We began with a nanobody modelled against a YraN family protein from Acetobacter. It sat with its CDR3 loop across a patch where the target's helices met its strands, and with CDR1 resting alongside.

This was the starting design: QVQLQESGGGLVQAGGSLRLSCAASGRTRSIMANGWFRKAPGKEREFVAAIRKKGGRTYYADSVKGRFAFSRDNAKNTVYLQMNSLKPEDTAVYYCVAAIFSIINVDDPSDYLYWGQGTQVTVSS

And this was the target: MQRTSHLASRSERGRIAWQSGVNAESVAEQALLSHGWTILLRRARTPAGEIDLVALKDGRLSFIEVKKRQTHTLAVQSISERQRIRIMNGAELLLASHPQWDYDSVAFDVIVVDASNTARRIRDVFWQS

Modelled complex:
């Protein structure tokens, strides 16, 4: 007996999101890949916390946080000092444990994924606030 | 881990010169920028100068422009601050700093992960 998934006990929005199987991190990863980035790590755990993505393109090594928003218009949001310290410590630990990575510069970027699953990268976020 | 060790501080008469050195050891490859901050008694830490690893671009606080020169010797993992025409107002503990990100707010102390222990500079009138 075959049954098509329908609106049931959970809200329609919740069921539709689960049915897509797509999350913001997957959208961000695919956007990076399609723009020529190499993904080095996903959901990298460190004693200082988790970093969503680490990626490399043209000598730029980027530590990336992925955020889901309704639109990209909130792209100028600052990161708290506590988050900056967490990210700096996590990045230092990952750099120390990956001496084989070949880079010319190190950056922290945010990828914002909107409700339409469109990704936008905001460069050098620490220094945009 | 990166260790930063300052040297070259001391007592000097107004109008004189000093050269500060900062030697980095440990995982120095992760350093993408170096800088100097200073703290005088009763004052908050003040930005003095910074230098980017890539391209070697330098930045100076307005109070030291034209008197101080920042340079880097990549082969020795050492940065220098040449301080000329010193004034009593330059009296402070000078801290060498390092950041792991290539682009930072150069005058924001919270953007520098590594700090030396400081070297005293005293300019007598």
């Amino acid at each position: 007996m075959q049954r098509t998934s329908h609106l049931a006990s959970r809200s329609e929005r919740g069921r539709i999101a689960w049915q897509s199987g797509v999350n913001a991190e997957s959208v961000a990863e695919q956007a990076l890949l399609s723009h020529g980035w190499t993904i080095l790590l996903r959901r990298a755990r460190t004693p200082a916390g988790e970093i969503d993505l680490v990626a490399l393109k043209d000598g730029r090594l980027s530590f990336i946080e992925v955020k889901k928003r309704q639109t990209h218009t909130l792209a100028v949001q600052s990161i708290s000092e506590r988050q900056r310290i967490r990210i700096m410590n996590g990045a230092e630990l990952l750099l120390a444990s990956h001496p084989q990575w070949d880079y010319d510069s190190v950056a922290f970027d945010v990828i914002v994924v909107d409700a339409s699953n469109t990704a936008r990268r905001i460069r050098d976020v620490f220094w945009q606030s | 881990q990166v260790q930063l060790q300052e040297s070259g501080g001391g007592l000097v008469q107004a109008g004189g010169s000093l050269r500060l050195s900062c030697a980095a050891s440990g995982r120095t490859r992760s350093i993408m920028a170096n800088g100097w901050f200073r703290k005088a008694p009763g004052k908050e830490r003040e930005f003095v100068a910074a230098i980017r690893k890539k391209g070697g671009r330098t930045y100076y606080a307005d109070s030291v422009k034209g008197r101080f020169a920042f340079s880097r010797d990549n082969a020795k993992n050492t940065v220098y601050l040449q301080m000329n025409s010193l004034k009593p107002e330059d009296t402070a503990v000078y801290y060498c700093v390092a950041a792991i990100f290539s682009i930072i707010n150069v005058d924001d102390p919270s953007d520098y992960l590594y700090w030396g222990q400081g070297t005293q500079v005293t300019v007598s009138s």

Residues are numbered sequentially along each chain, without an antibody numbering scheme. No affinity was measured here; every structure and outcome is a computed prediction.

In the middle of the interface, the binder's F101 nestled among the target's F63, M88, V106, A107, F108, F126 and W127. On either side of it, the binder's I100 leaned on a helix and S102 paired with a strand. Further along CDR3, D108, S110 and D111 gathered around the target's R84, while L113 and Y114 met its E92. From CDR1, R27, R29 and M32 reached the stretch of target between A96 and V106. Each variant was built on, and compared with, the best design so far, which I'll call the current lead.

The first variant, I100->F + D111->V, was predicted to be strongly deleterious. I100 had rested against the target's M88, A91 and E92, while D111 had formed a salt bridge with R84 and touched W127. The variant could not be placed reliably, so there were no new contacts to inspect. A phenyl ring may have fitted poorly against the helix, but I couldn't separate that from the change at 111.

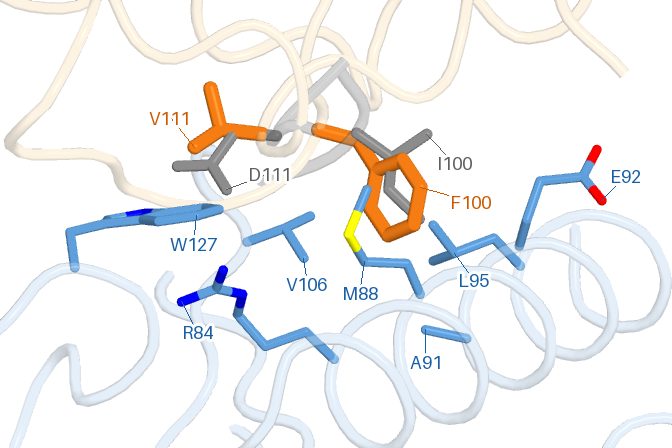
I100->F + D111->V near the target's R84, M88, A91, E92 and W127, with old side chains in gray, new ones in orange and target residues in blue. These views use one predicted model apiece and draw its polar contacts as dashes; the discussion ignores those that don't recur across predictions.

Y114->R came next, and the prediction was deleterious. The tyrosine had both lain against the target's E92 and hydrogen-bonded to it. You might have expected arginine to pair well with a glutamate, but no dependable pose emerged. Perhaps the rigid ring offered a fit that a flexible charged chain could not reproduce.

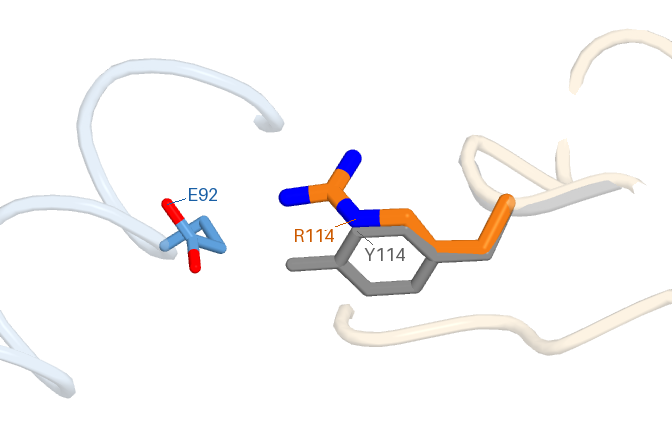
Y114->R beside the target's E92, with the variant laid onto the earlier design's pose.

For F101->Y + D111->S, the predicted effect was strongly deleterious. F101 had occupied that largely nonpolar pocket around the target's M88, V106 and F108, and D111 had paired with R84. The variant's position on the target was uncertain. Burying a hydroxyl without a partner is costly, which made the tyrosine a reasonable suspect, though the serine could also have contributed.

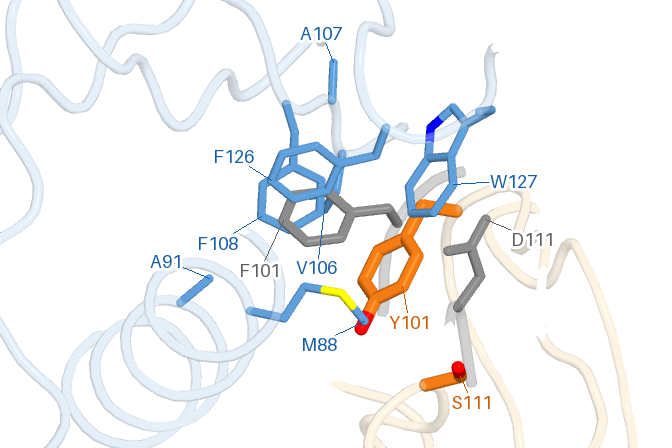
F101->Y + D111->S with the target's M88, V106, F108, F126 and W127.

L113->K was predicted to be beneficial. The leucine had simply rested against the target's E92. Lysine kept that contact and added a salt bridge to E92, a hydrogen bond to N89 and packing against M88. The likely lesson was that this part of the helix suited a side chain with a hydrocarbon stem and a positive tip. This variant became the current lead, and K113 was carried forward.

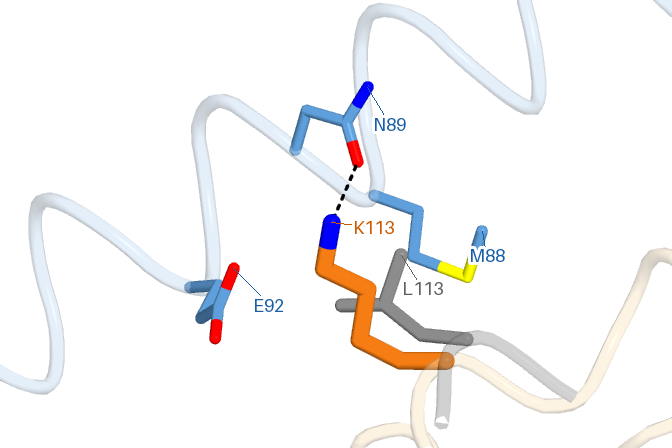
L113->K alongside the target's M88, N89 and E92.

On that background, I104->V + N105->P gave a strongly deleterious prediction. Both original residues had been peripheral: I104 only grazed the target's W127, and N105 brushed R84, F126, W127 and S129. Such light contacts did not explain so large a drop, and the variant had no trustworthy pose. This particular pair may have altered the shape of CDR3, but neither substitution could be blamed individually.

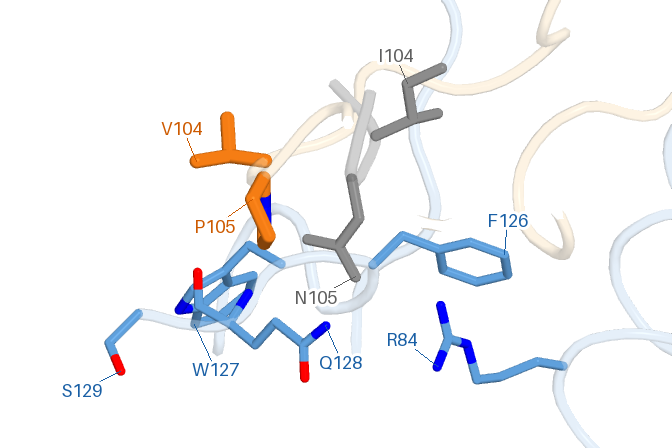
I104->V + N105->P near the target's R84, F126, W127, Q128 and S129.

M32->I + K54->N, in CDR1 and CDR2 respectively, was also predicted to be highly deleterious. M32 had lain across the target's Y103, S105 and V106, and K54 had made a salt bridge with D104. With no reliable complex to examine, I could only reason from chemistry. Isoleucine branches close to the backbone and has less reach than methionine, while asparagine lacks the charge for a salt bridge. Either change might have mattered.

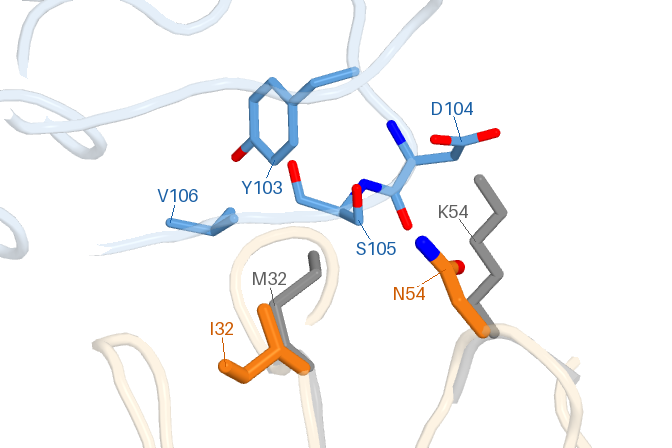
M32->I + K54->N laid onto the earlier design's pose, beside the target's Y103, D104, S105 and V106.

With I103->S, the prediction was beneficial. Isoleucine had touched the target's D124 and W127, and its backbone had hydrogen-bonded to W127. Serine retained only the contact with D124, so the contacts alone did not account for the gain. One possibility was that a small polar residue sat more comfortably beside an aspartate than a hydrophobic one did. The current lead now carried S103 and K113.

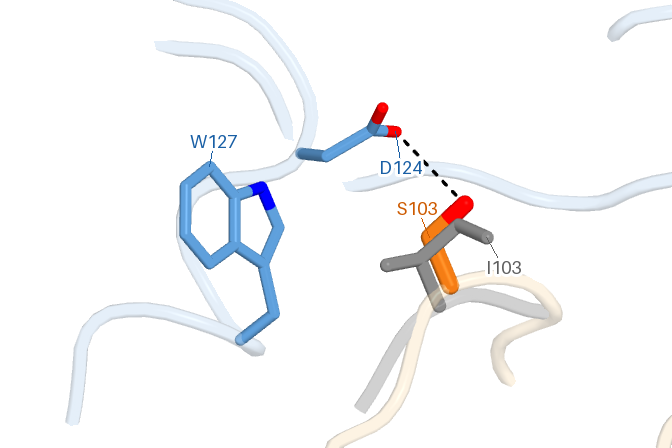
I103->S next to the target's D124 and W127.

One position back, S102->Y was predicted to be strongly deleterious. Serine had sat against the target's S105 and held V106 through both a backbone-to-backbone hydrogen bond and a bond from its side chain. Tyrosine preserved only the backbone pairing. Elsewhere, the binder's M32 lost its contact with Y103, and K54 lost its salt bridge with D104. This suggested that a bulky ring at such a close approach pushed neighbouring parts of the binder out of place.

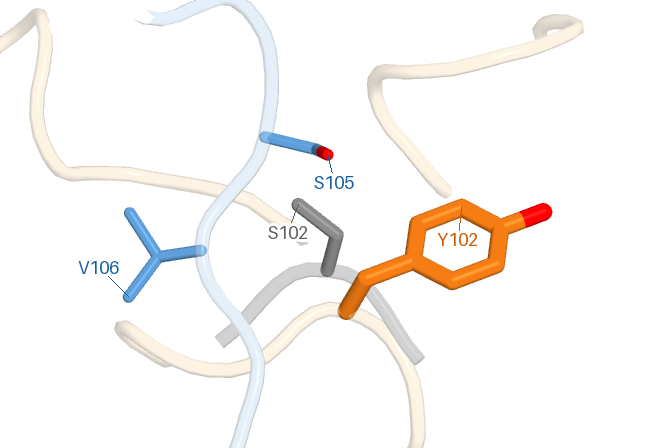
S102->Y at the target's S105 and V106.

I100->D drew a severely deleterious prediction. In the current lead, the isoleucine lay against the target's M88, A91, E92 and L95, whereas the aspartate variant found no convincing placement. A carboxylate there would have faced mostly nonpolar side chains and a glutamate, so lost packing and charge repulsion were both plausible causes.

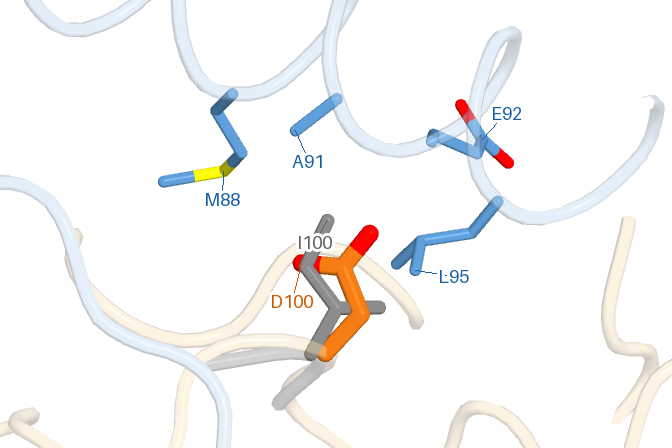
I100->D laid onto the earlier design's pose, with the target's M88, A91, E92 and L95.

The binder substitutions V106->T + D107->E were predicted to be neutral. Neither position made a consistent contact with the target, before or after. These were modest changes, one preserving shape and the other charge, in a part of CDR3 that apparently had little direct role at the interface. The current lead stayed as it was.

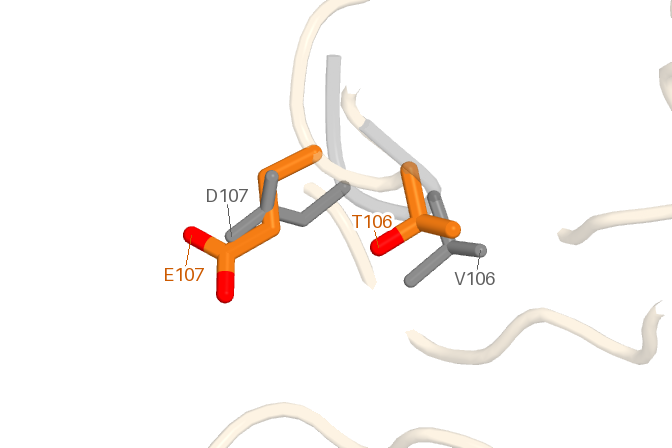
V106->T + D107->E on the binder, with no target residue close enough to be drawn.

For R29->L + F101->L, the computed outcome was strongly deleterious. R29 had hydrogen-bonded to the target's backbone at P99 and W101 and leaned on Y103. The binder's F101 had been surrounded by M88, A91, V106, A107, F108 and F126. The new complex was too uncertain to read. A leucine side chain cannot make arginine's hydrogen bonds, and it fills less space than phenylalanine, so either substitution could have been responsible.

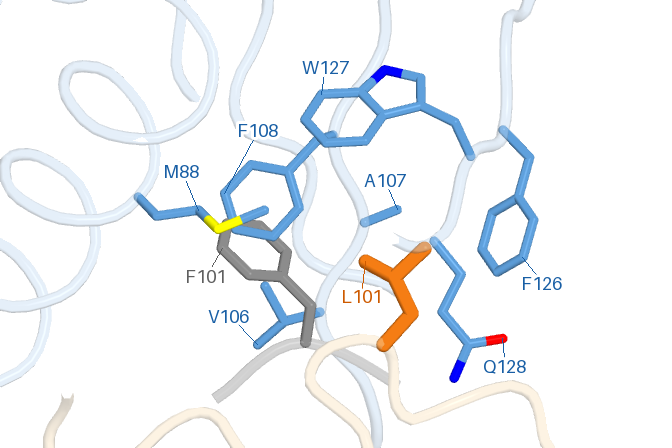
F101->L among the target's M88, V106, A107, F108, F126 and W127.

Then came N105->P + D111->M, which was predicted to be beneficial. In the current lead, N105 had rested on the target's W127 and hydrogen-bonded to its backbone; proline kept just the packing. At 111, the salt bridge with R84 gave way to methionine contacts with the target's M88 and F126, while the binder's I100 and K113 both lost touch with M88.

You'll recall that the same proline had fared badly alongside I104->V, so its effect may have depended on its surroundings. Valine and serine at 111 had also appeared in deleterious pairs. Methionine may have reached a hydrophobic patch that those shorter chains could not, although no variant isolated its contribution. P105 and M111 both joined S103 and K113 in the current lead.

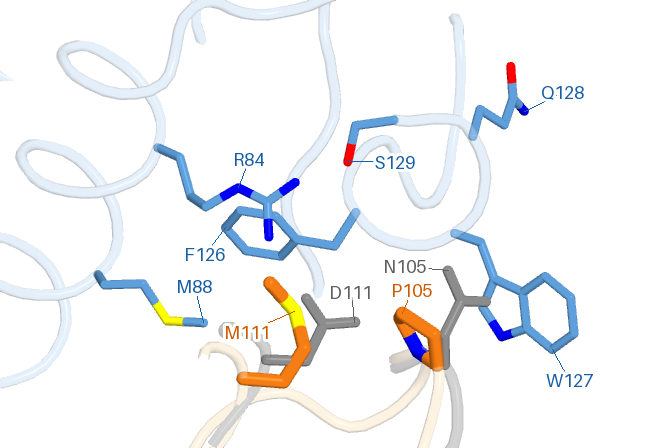
N105->P + D111->M with the target's R84, M88, F126 and W127.

I100->N + S102->I was predicted to be highly deleterious. I100 had been lying on the target's A91, E92 and L95, and S102 had still been bonded to the backbone of V106. No credible pose was found for the variant. It put a polar amide at a largely nonpolar contact and a branched hydrocarbon where a small hydroxyl had fitted, and either mismatch could have explained the result.

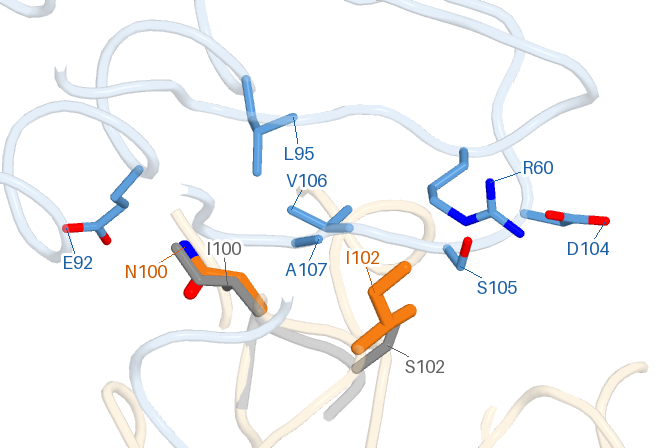
I100->N + S102->I laid onto the earlier design's pose, near the target's E92, L95, S105 and V106.

The prediction for R29->E + I104->L was strongly deleterious. Arginine's hydrogen bonds to the target's backbone at P99 and W101 disappeared, and glutamate merely skimmed Y103. At binder position 104, faint contacts with F126 and W127 became a faint contact with W127 alone. The interface also shifted: S110 lost its hydrogen bond to the target's R84, and M111 left M88 as I100 and K113 returned to it. Glutamate cannot donate hydrogen bonds to backbone carbonyls as arginine does, which offered one explanation, but the leucine may have played a part too.

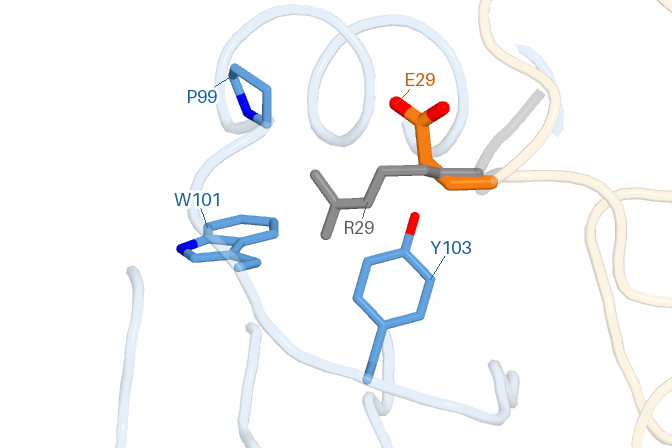
R29->E beside the target's P99, W101 and Y103.

I100->V was predicted to be deleterious. Where isoleucine had packed against the target's A91, E92 and L95, valine made only glancing contact with E92, L95 and V106. The binder's S103 gained a backbone hydrogen bond to W127, but M111 lost its packing on M88. Valine is just one carbon smaller, so the site seemed to need sufficient reach as well as hydrophobicity. The substitution was not kept.

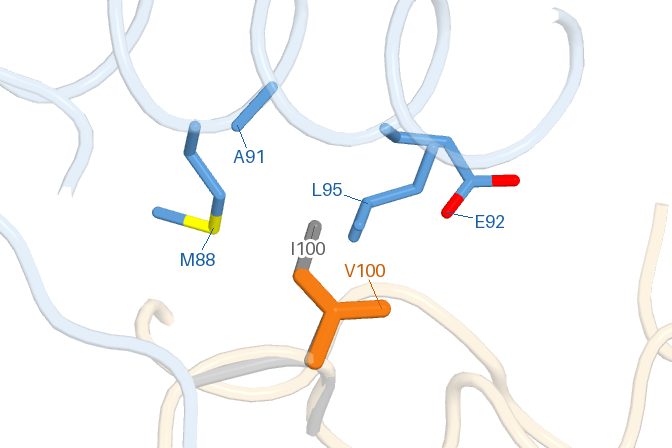
I100->V facing the target's M88, A91, E92 and L95.

The best design overall therefore carried I103->S + N105->P + D111->M + L113->K. It was predicted to be far better than the starting nanobody, and its interface was modelled with confidence.

This was its sequence: QVQLQESGGGLVQAGGSLRLSCAASGRTRSIMANGWFRKAPGKEREFVAAIRKKGGRTYYADSVKGRFAFSRDNAKNTVYLQMNSLKPEDTAVYYCVAAIFSSIPVDDPSMYKYWGQGTQVTVSS

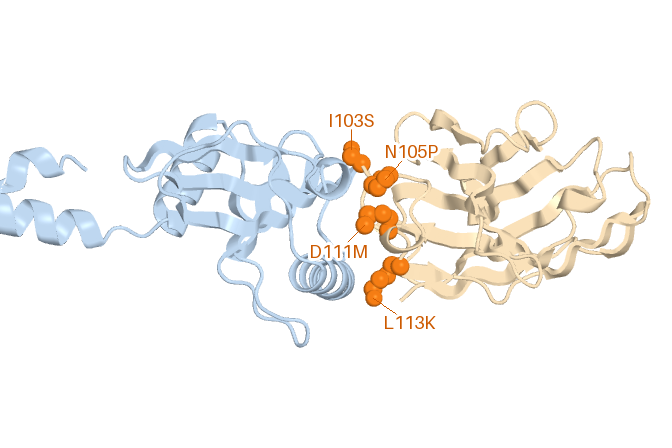
The whole final complex, with the target in pale blue, the binder in pale orange and the side chains that differ from the start as orange spheres.

So what did this target want from a binder? The predictions favored a hydrophobic centre, with F101 in the pocket lined by the target's F63, M88, V106, F108 and F126, and I100 against the neighbouring helix. Beside these, they favored a small hydrogen-bonding residue, S102, at the backbone of the target's V106, and serine over isoleucine at 103, next to D124. M111 on the target's M88 and F126, and P105 on its W127, were favored as a pair.

Around that centre, the predictions favored lysine at 113 and tyrosine at 114, both engaging the target's E92. The best design also kept R29 on the target's loop backbone, M32 against Y103, S105 and V106, K54 paired with D104, and D108 and S110 at R84, though none of those was tested alone.

The clearest things to avoid were a shorter or acidic side chain at binder position 100, a bulky ring at 102, and arginine in place of Y114. Substitutions at 29, 32, 54, 101 and 104 fared badly too, but only ever in pairs, so the predictions gave more tentative grounds for leaving each of those as it was.